# Reading the interface between a minibinder and PrtN

The target was the pyocin activator protein PrtN from an unclassified Planctomycetota bacterium, possibly just one domain of it.

Target sequence: MSSNSEVKSIGIIKDLAELPLGAIISEDALAKIFDRHQVSVKRAVERKELPPSVRLFGEPVWTAGTLIAHLEKRLRVAADEQTKLEKRIGELTA

Starting minibinder, 63 residues: MSEELERKIEIYAKAFLFYQRRFEEAVARGDSEEEVDESFSMMIHYFALAVKYARKLAKEEQQ

The predicted pose of the binder on its target:
């Protein structure tokens, strides 16, 4: 059971990683990855957990490139914050 | 190298699924917005890690 879901998730992740950067990802496709109930994608954009969409014929979409760039930036910010915390702890305990 | 990348993708995909389930359960229970937001944030974090290593793997396989 969980192994089957794991295989599907790895497949989706690898597919995203290999998409052309201009590939279009619909709001529905993005929701299916993260939120099967579809409510949280709009909220996640408002909270900046996901990048803002662009409009394609009135529909909210993302490019693979903007999504991937956002994810990479998120990790860099998280790593930078961890480094700052470790430096502060080291200074306080010195 | 490609073996290590596959393992990292697998580890982070497992963490992604853990927080995806936690997020879905929090929504279904009607948990606080804080719990829902935190589980979503953790889910996205591990998805990003999995994608990072999947992109490294794809680049190395392209040569």
């Amino acid at each position: 059971m969980s192994s089957n879901s794991e295989v599907k998730s790895i497949g989706i992740i690898k597919d995203l990683a290999e998409l052309p950067l201009g590939a279009i990802i619909s709001e529905d496709a993005l929701a299916k990855i993260f939120d099967r109930h579809q409510v949280s994608v709009k909220r996640a954009v408002e909270r900046k957990e996901l990048p803002p969409s662009v409009r394609l014929f009135g529909e909210p979409v993302w490019t693979a490139g903007t999504l991937i760039a956002h994810l990479e930036k998120r990790l860099r910010v998280a790593a930078d914050e961890q480094t700052k915390l470790e430096k502060r702890i080291g200074e306080l305990t010195a | 190298m490609s073996e290590e990348l596959e393992r990292k993708i697998e580890i982070y995909a497992k963490a992604f699924l853990f927080y995806q389930r936690r997020f879905e359960e929090a929504v279904a229970r009607g948990d606080s917005e804080e719990e829902v937001d935190e589980s979503f944030s953790m889910m996205i974090h591990y998805f990003a890690l999995a994608v990072k290593y999947a992109r490294k793997l794809a680049k190395e396989e392209q040569q």

The binder laid two helices across a site of mixed chemistry. The target offered hydrophobic side chains on its helices (I10, I13, L16, I33, F34, L71, L75), a loop carrying D35 and R36, and further helical arginines, R43 and R47. All structures and binding changes here were computed, not measured.

Each mutation was made in the binder and compared with the working design, the best one up to that point.

## 1. Q20->I

Binder Q20, in the first helix, hydrogen-bonded to the backbone of target I33. Following Q20->I, the binder was predicted to bind less tightly, and glutamine stayed. Isoleucine rested against target F34 and D35, but its side chain cannot form hydrogen bonds, which probably explained the loss.

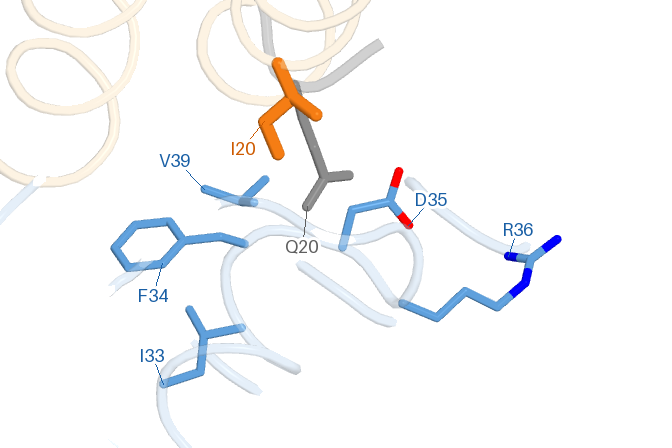
Q20->I beside target I33, F34 and D35, with the old side chain gray, the new one orange and target residues blue. Throughout, dashed lines are the polar contacts of just the one model drawn; the description keeps to bonds found in a majority of the models.

## 2. F23->A

Binder F23, a turn further along, lay against target D35 and S40. It seemed that F23->A left predicted affinity higher, and this became the working design. Alanine only grazed target R36, while binder F40 gained contacts with target R36 and V41. Removing a bulky ring beside a polar loop may have let its neighbors settle.

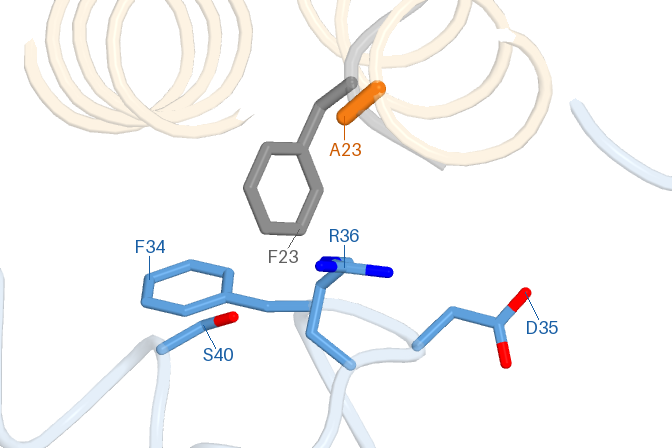
F23->A with target D35, R36 and S40.

## 3. F47->H

Binder F47, in the second helix, nestled among target I13, L16, I33, F34 and L71. For the F47->H variant, the modelled interface bound far worse, and phenylalanine stayed. The binder could no longer be placed reliably. Histidine is smaller and more polar, and presumably suited this oily pocket poorly.

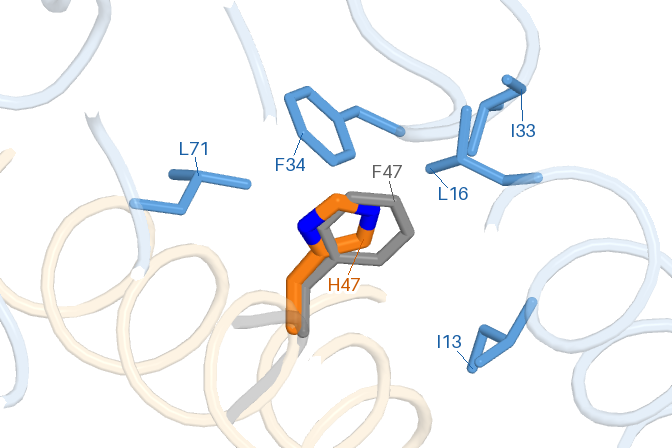
F47->H laid onto the earlier pose, among target I13, L16, I33, F34 and L71.

## 4. E6->K

Binder E6, early in the first helix, formed a salt bridge with target K14. E6->K was predicted to be a wash and was not kept. Lysine found no lasting partner, suggesting that the bridge had contributed little, as is common for exposed charge pairs.

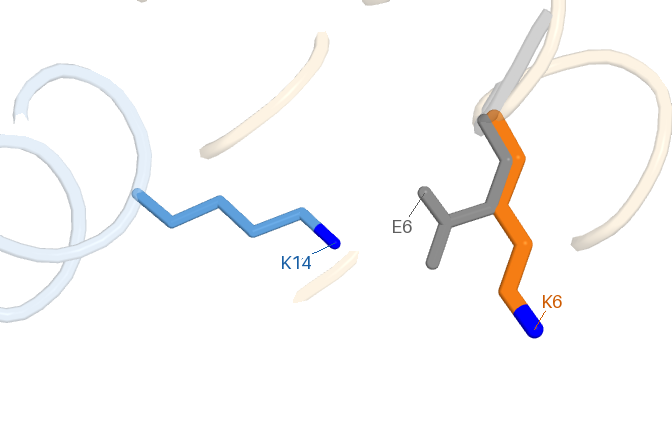
E6->K near target K14.

## 5. L57->A

Binder L57, late in the second helix, just brushed target K14. With L57->A, the predicted association seemed to hold, and the working design was unchanged. Alanine made no consistent contact, so this position probably lay outside the useful interface.

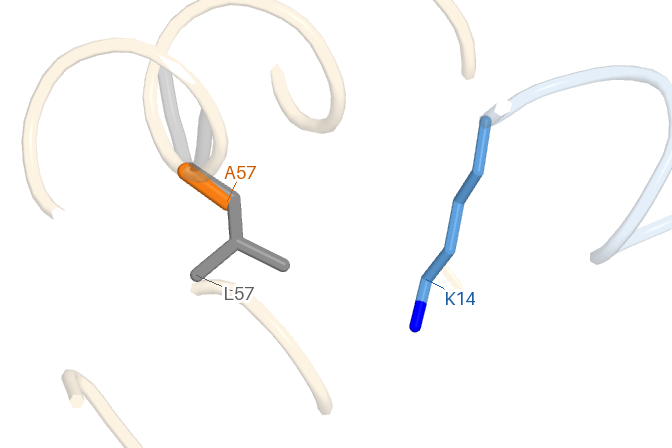
L57->A near target K14.

## 6. A48->D

Binder A48, in the second helix, sat against target L71 and L75. Following A48->D, the binder was expected to bind far less tightly, and alanine stayed. No dependable arrangement of the complex emerged. Pressing a carboxylate against leucines would strip away its water without offering a compensating charge.

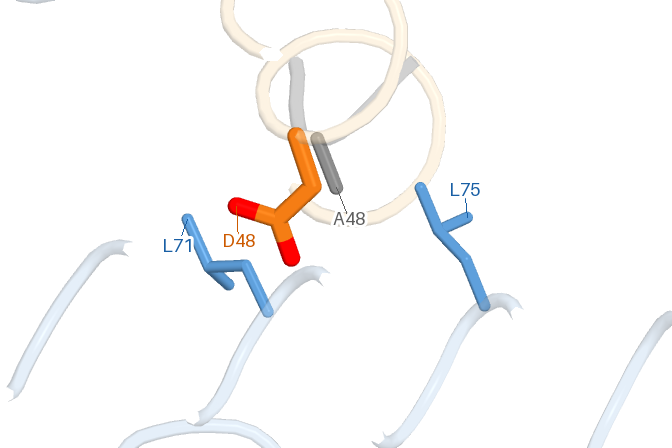
A48->D laid onto the earlier pose, beside target L71 and L75.

## 7. E24->K

Binder E24, in the first helix, had originally paired with target R36, but now lay near the like charge of target D35. E24->K appeared to leave computed affinity higher, and it joined F23->A in the working design. Lysine leaned on D35 and formed a salt bridge with it. Relief of repulsion, the new attraction, or both could have been responsible.

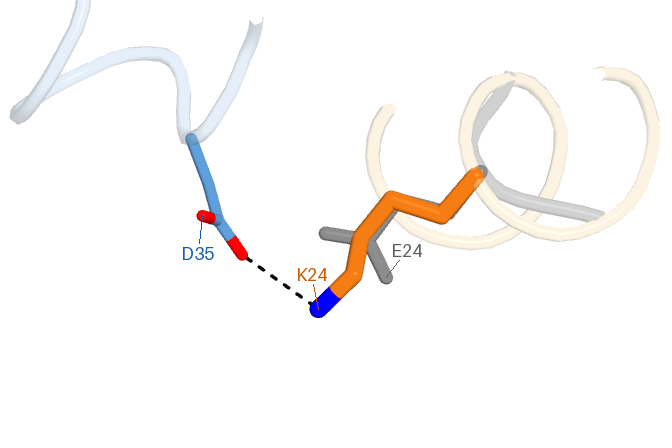
E24->K beside target D35.

## 8. Q20->K

Binder Q20 now hydrogen-bonded to the backbone of target I33 and F34 and touched F34 and D35. For the Q20->K variant, the modelled interface bound no differently, and glutamine remained. Lysine kept the bond to I33 and the packing. Together with the isoleucine result, this suggested that the position needed a hydrogen-bond donor.

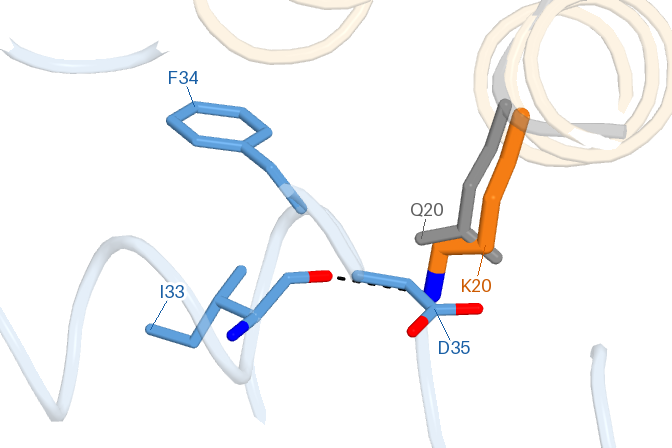
Q20->K with target I33, F34 and D35.

## 9. A54->V

Binder A54, in the second helix, fitted against target I13 and K14. A54->V was a predicted setback and was discarded. Valine touched target K14 and A17 but not I13, and distant contacts lapsed, including the bond from binder Q20 to target I33. The branched side chain may have nudged the binder out of position.

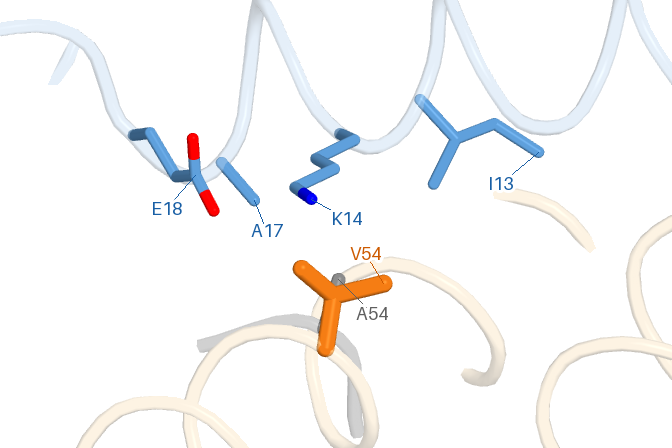
A54->V among target I13, K14, A17 and E18.

## 10. M43->E

Binder M43, in the second helix, rested on target F34. With M43->E, the computed association seemed to hold, and methionine remained. Glutamate still touched F34, while binder S41 and I44 gained contacts with target R74. Perhaps there was room here for the aliphatic stem to pack while the charge stayed in water.

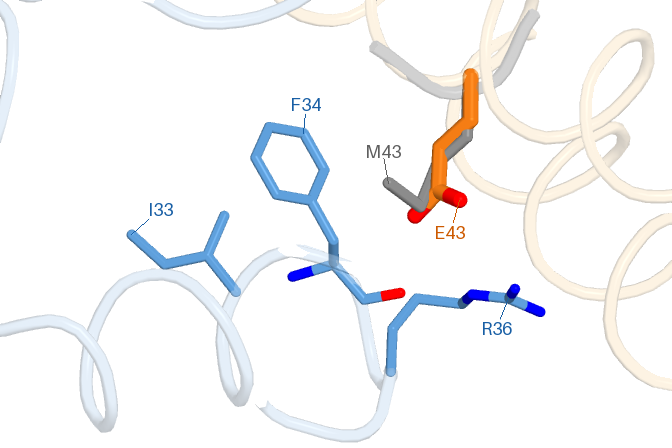
M43->E with target I33, F34 and R36.

## 11. I44->W

Binder I44, the next residue along, contacted target F34 and L50. Following I44->W, the binder was predicted to bind much less tightly, and isoleucine stayed. Tryptophan additionally reached target L71 and hydrogen-bonded to E49, but binder Q20 lost contacts with target I33 and F34. The large ring probably disturbed the fit, despite touching more of the target.

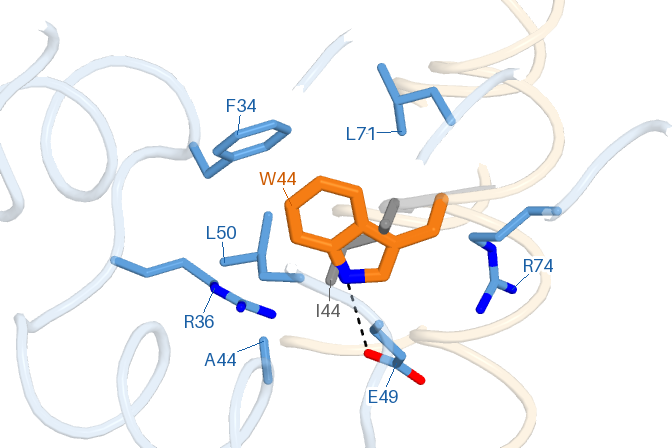
I44->W among target F34, E49, L50 and L71.

## 12. S41->D

Binder S41, in the second helix, hydrogen-bonded to target R47 and E49. It seemed that S41->D left predicted affinity where it was, so serine remained. Aspartate formed a salt bridge with R47 but also approached the negative E49, and the two effects may have cancelled.

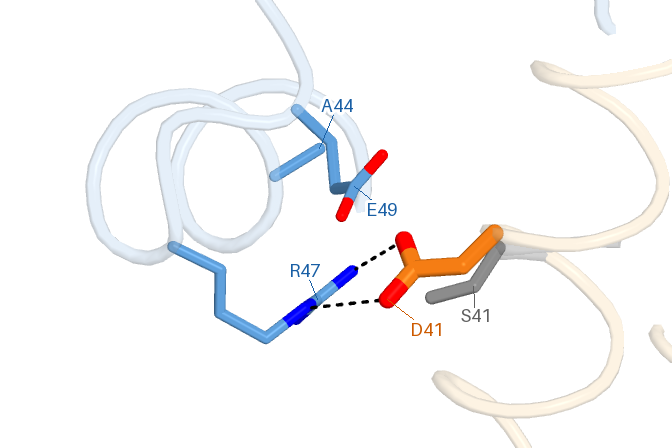
S41->D with target R47 and E49.

## 13. F40->D

Binder F40, in the second helix, lay against target F34, R36, S40, V41 and A44. For the F40->D variant, the modelled interface bound better, and the mutation entered the working design. Aspartate made a salt bridge with target R36 and a hydrogen bond with target S40, while binder M43 also reached R36. These gains apparently outweighed the ring's packing and several contacts lost by binder Q20. Unlike at position 48, this aspartate had polar partners.

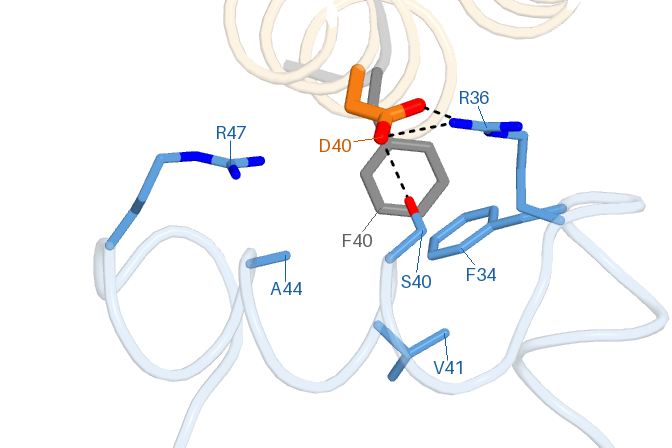
F40->D with target F34, R36, S40, V41 and A44.

## 14. K24->N

Binder K24 still formed its salt bridge with target D35. K24->N was likely a wash, by prediction, and lysine remained. Asparagine hydrogen-bonded to the backbone of D35 and to target R36. Since a neutral residue served about as well, the earlier gain may have come largely from removing glutamate's negative charge.

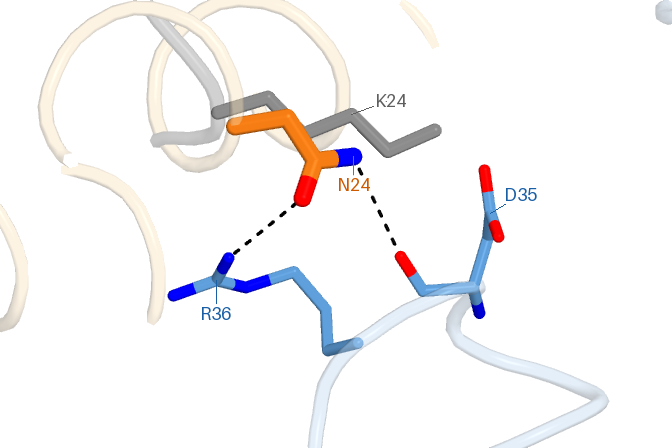
K24->N beside target D35 and R36.

## 15. E33->I

Binder E33, near the start of the second helix, lay along target R43 and formed a salt bridge with it. With E33->I, the modelled association seemed to hold, and glutamate remained. Isoleucine preserved the packing without the charge, suggesting that this bridge was dispensable.

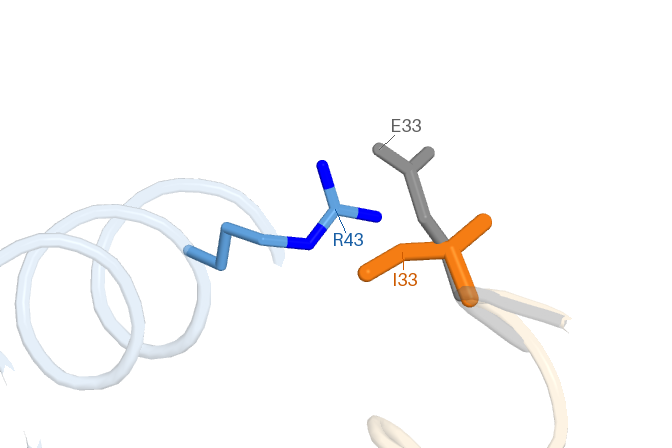
E33->I beside target R43.

## 16. K14->Q

Binder K14, in the first helix, touched target E6. Following K14->Q, the binder was expected to bind about as tightly, and lysine remained. Glutamine kept that contact and added a hydrogen bond to it, which may have been too exposed to count for much.

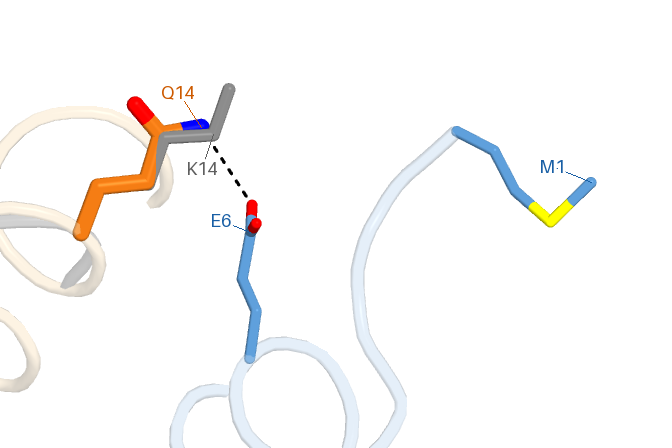
K14->Q near target M1 and E6.

## 17. V27->F

Binder V27, late in the first helix, only skimmed target R36. V27->F appeared to leave computed affinity unchanged and was not kept. The ring made no persistent target contact, so its extra bulk probably went unused.

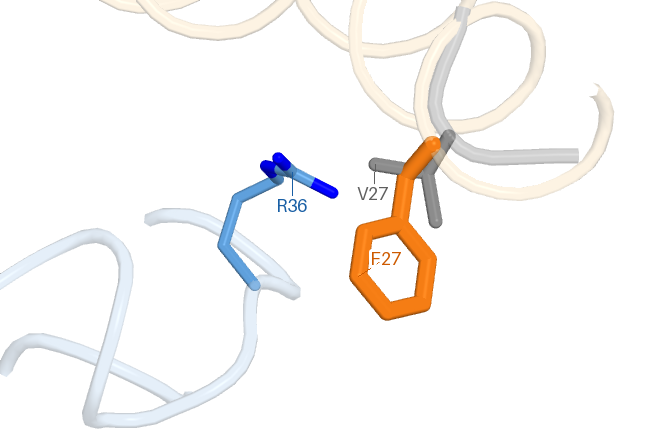
V27->F near target R36.

## The resulting design

The best design carried F23->A, E24->K and F40->D. It was predicted to bind far better than the starting binder, with a confidently modelled interface.

Final sequence: MSEELERKIEIYAKAFLFYQRRAKEAVARGDSEEEVDESDSMMIHYFALAVKYARKLAKEEQQ

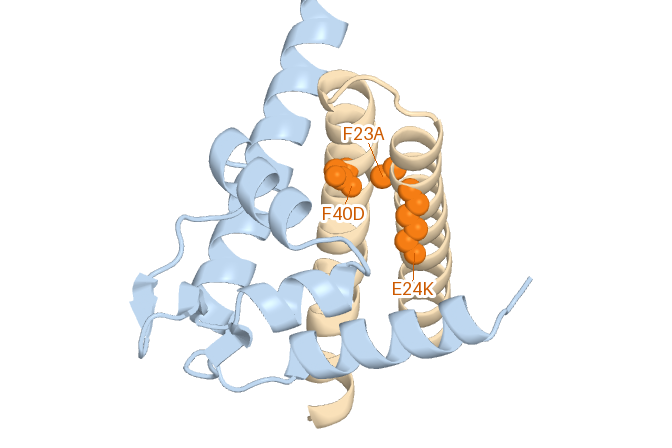
The whole final complex, with the target pale blue, the binder pale orange and side chains that differ from the start as orange spheres.

## What this target wants from a binder

The predictions favored a snug hydrophobic center: phenylalanine at binder position 47, in the pocket around target I13 and F34, isoleucine at 44, and small alanines at 48 and 54. They argued against histidine at 47, a charge at 48 facing target L71 and L75, and extra bulk at 44 or 54.

Around target D35, R36 and S40, they favored polar complementarity over aromatic rings: aspartate at binder position 40, a small residue at 23, lysine or asparagine rather than glutamate at 24, and a hydrogen-bond donor at 20 to reach the target backbone.

Binder positions 6, 14, 27, 33, 41, 43 and 57 tolerated the substitutions tried, with little predicted effect. Improvement came from preserving the hydrophobic center while matching side chains to the charged loop beside it.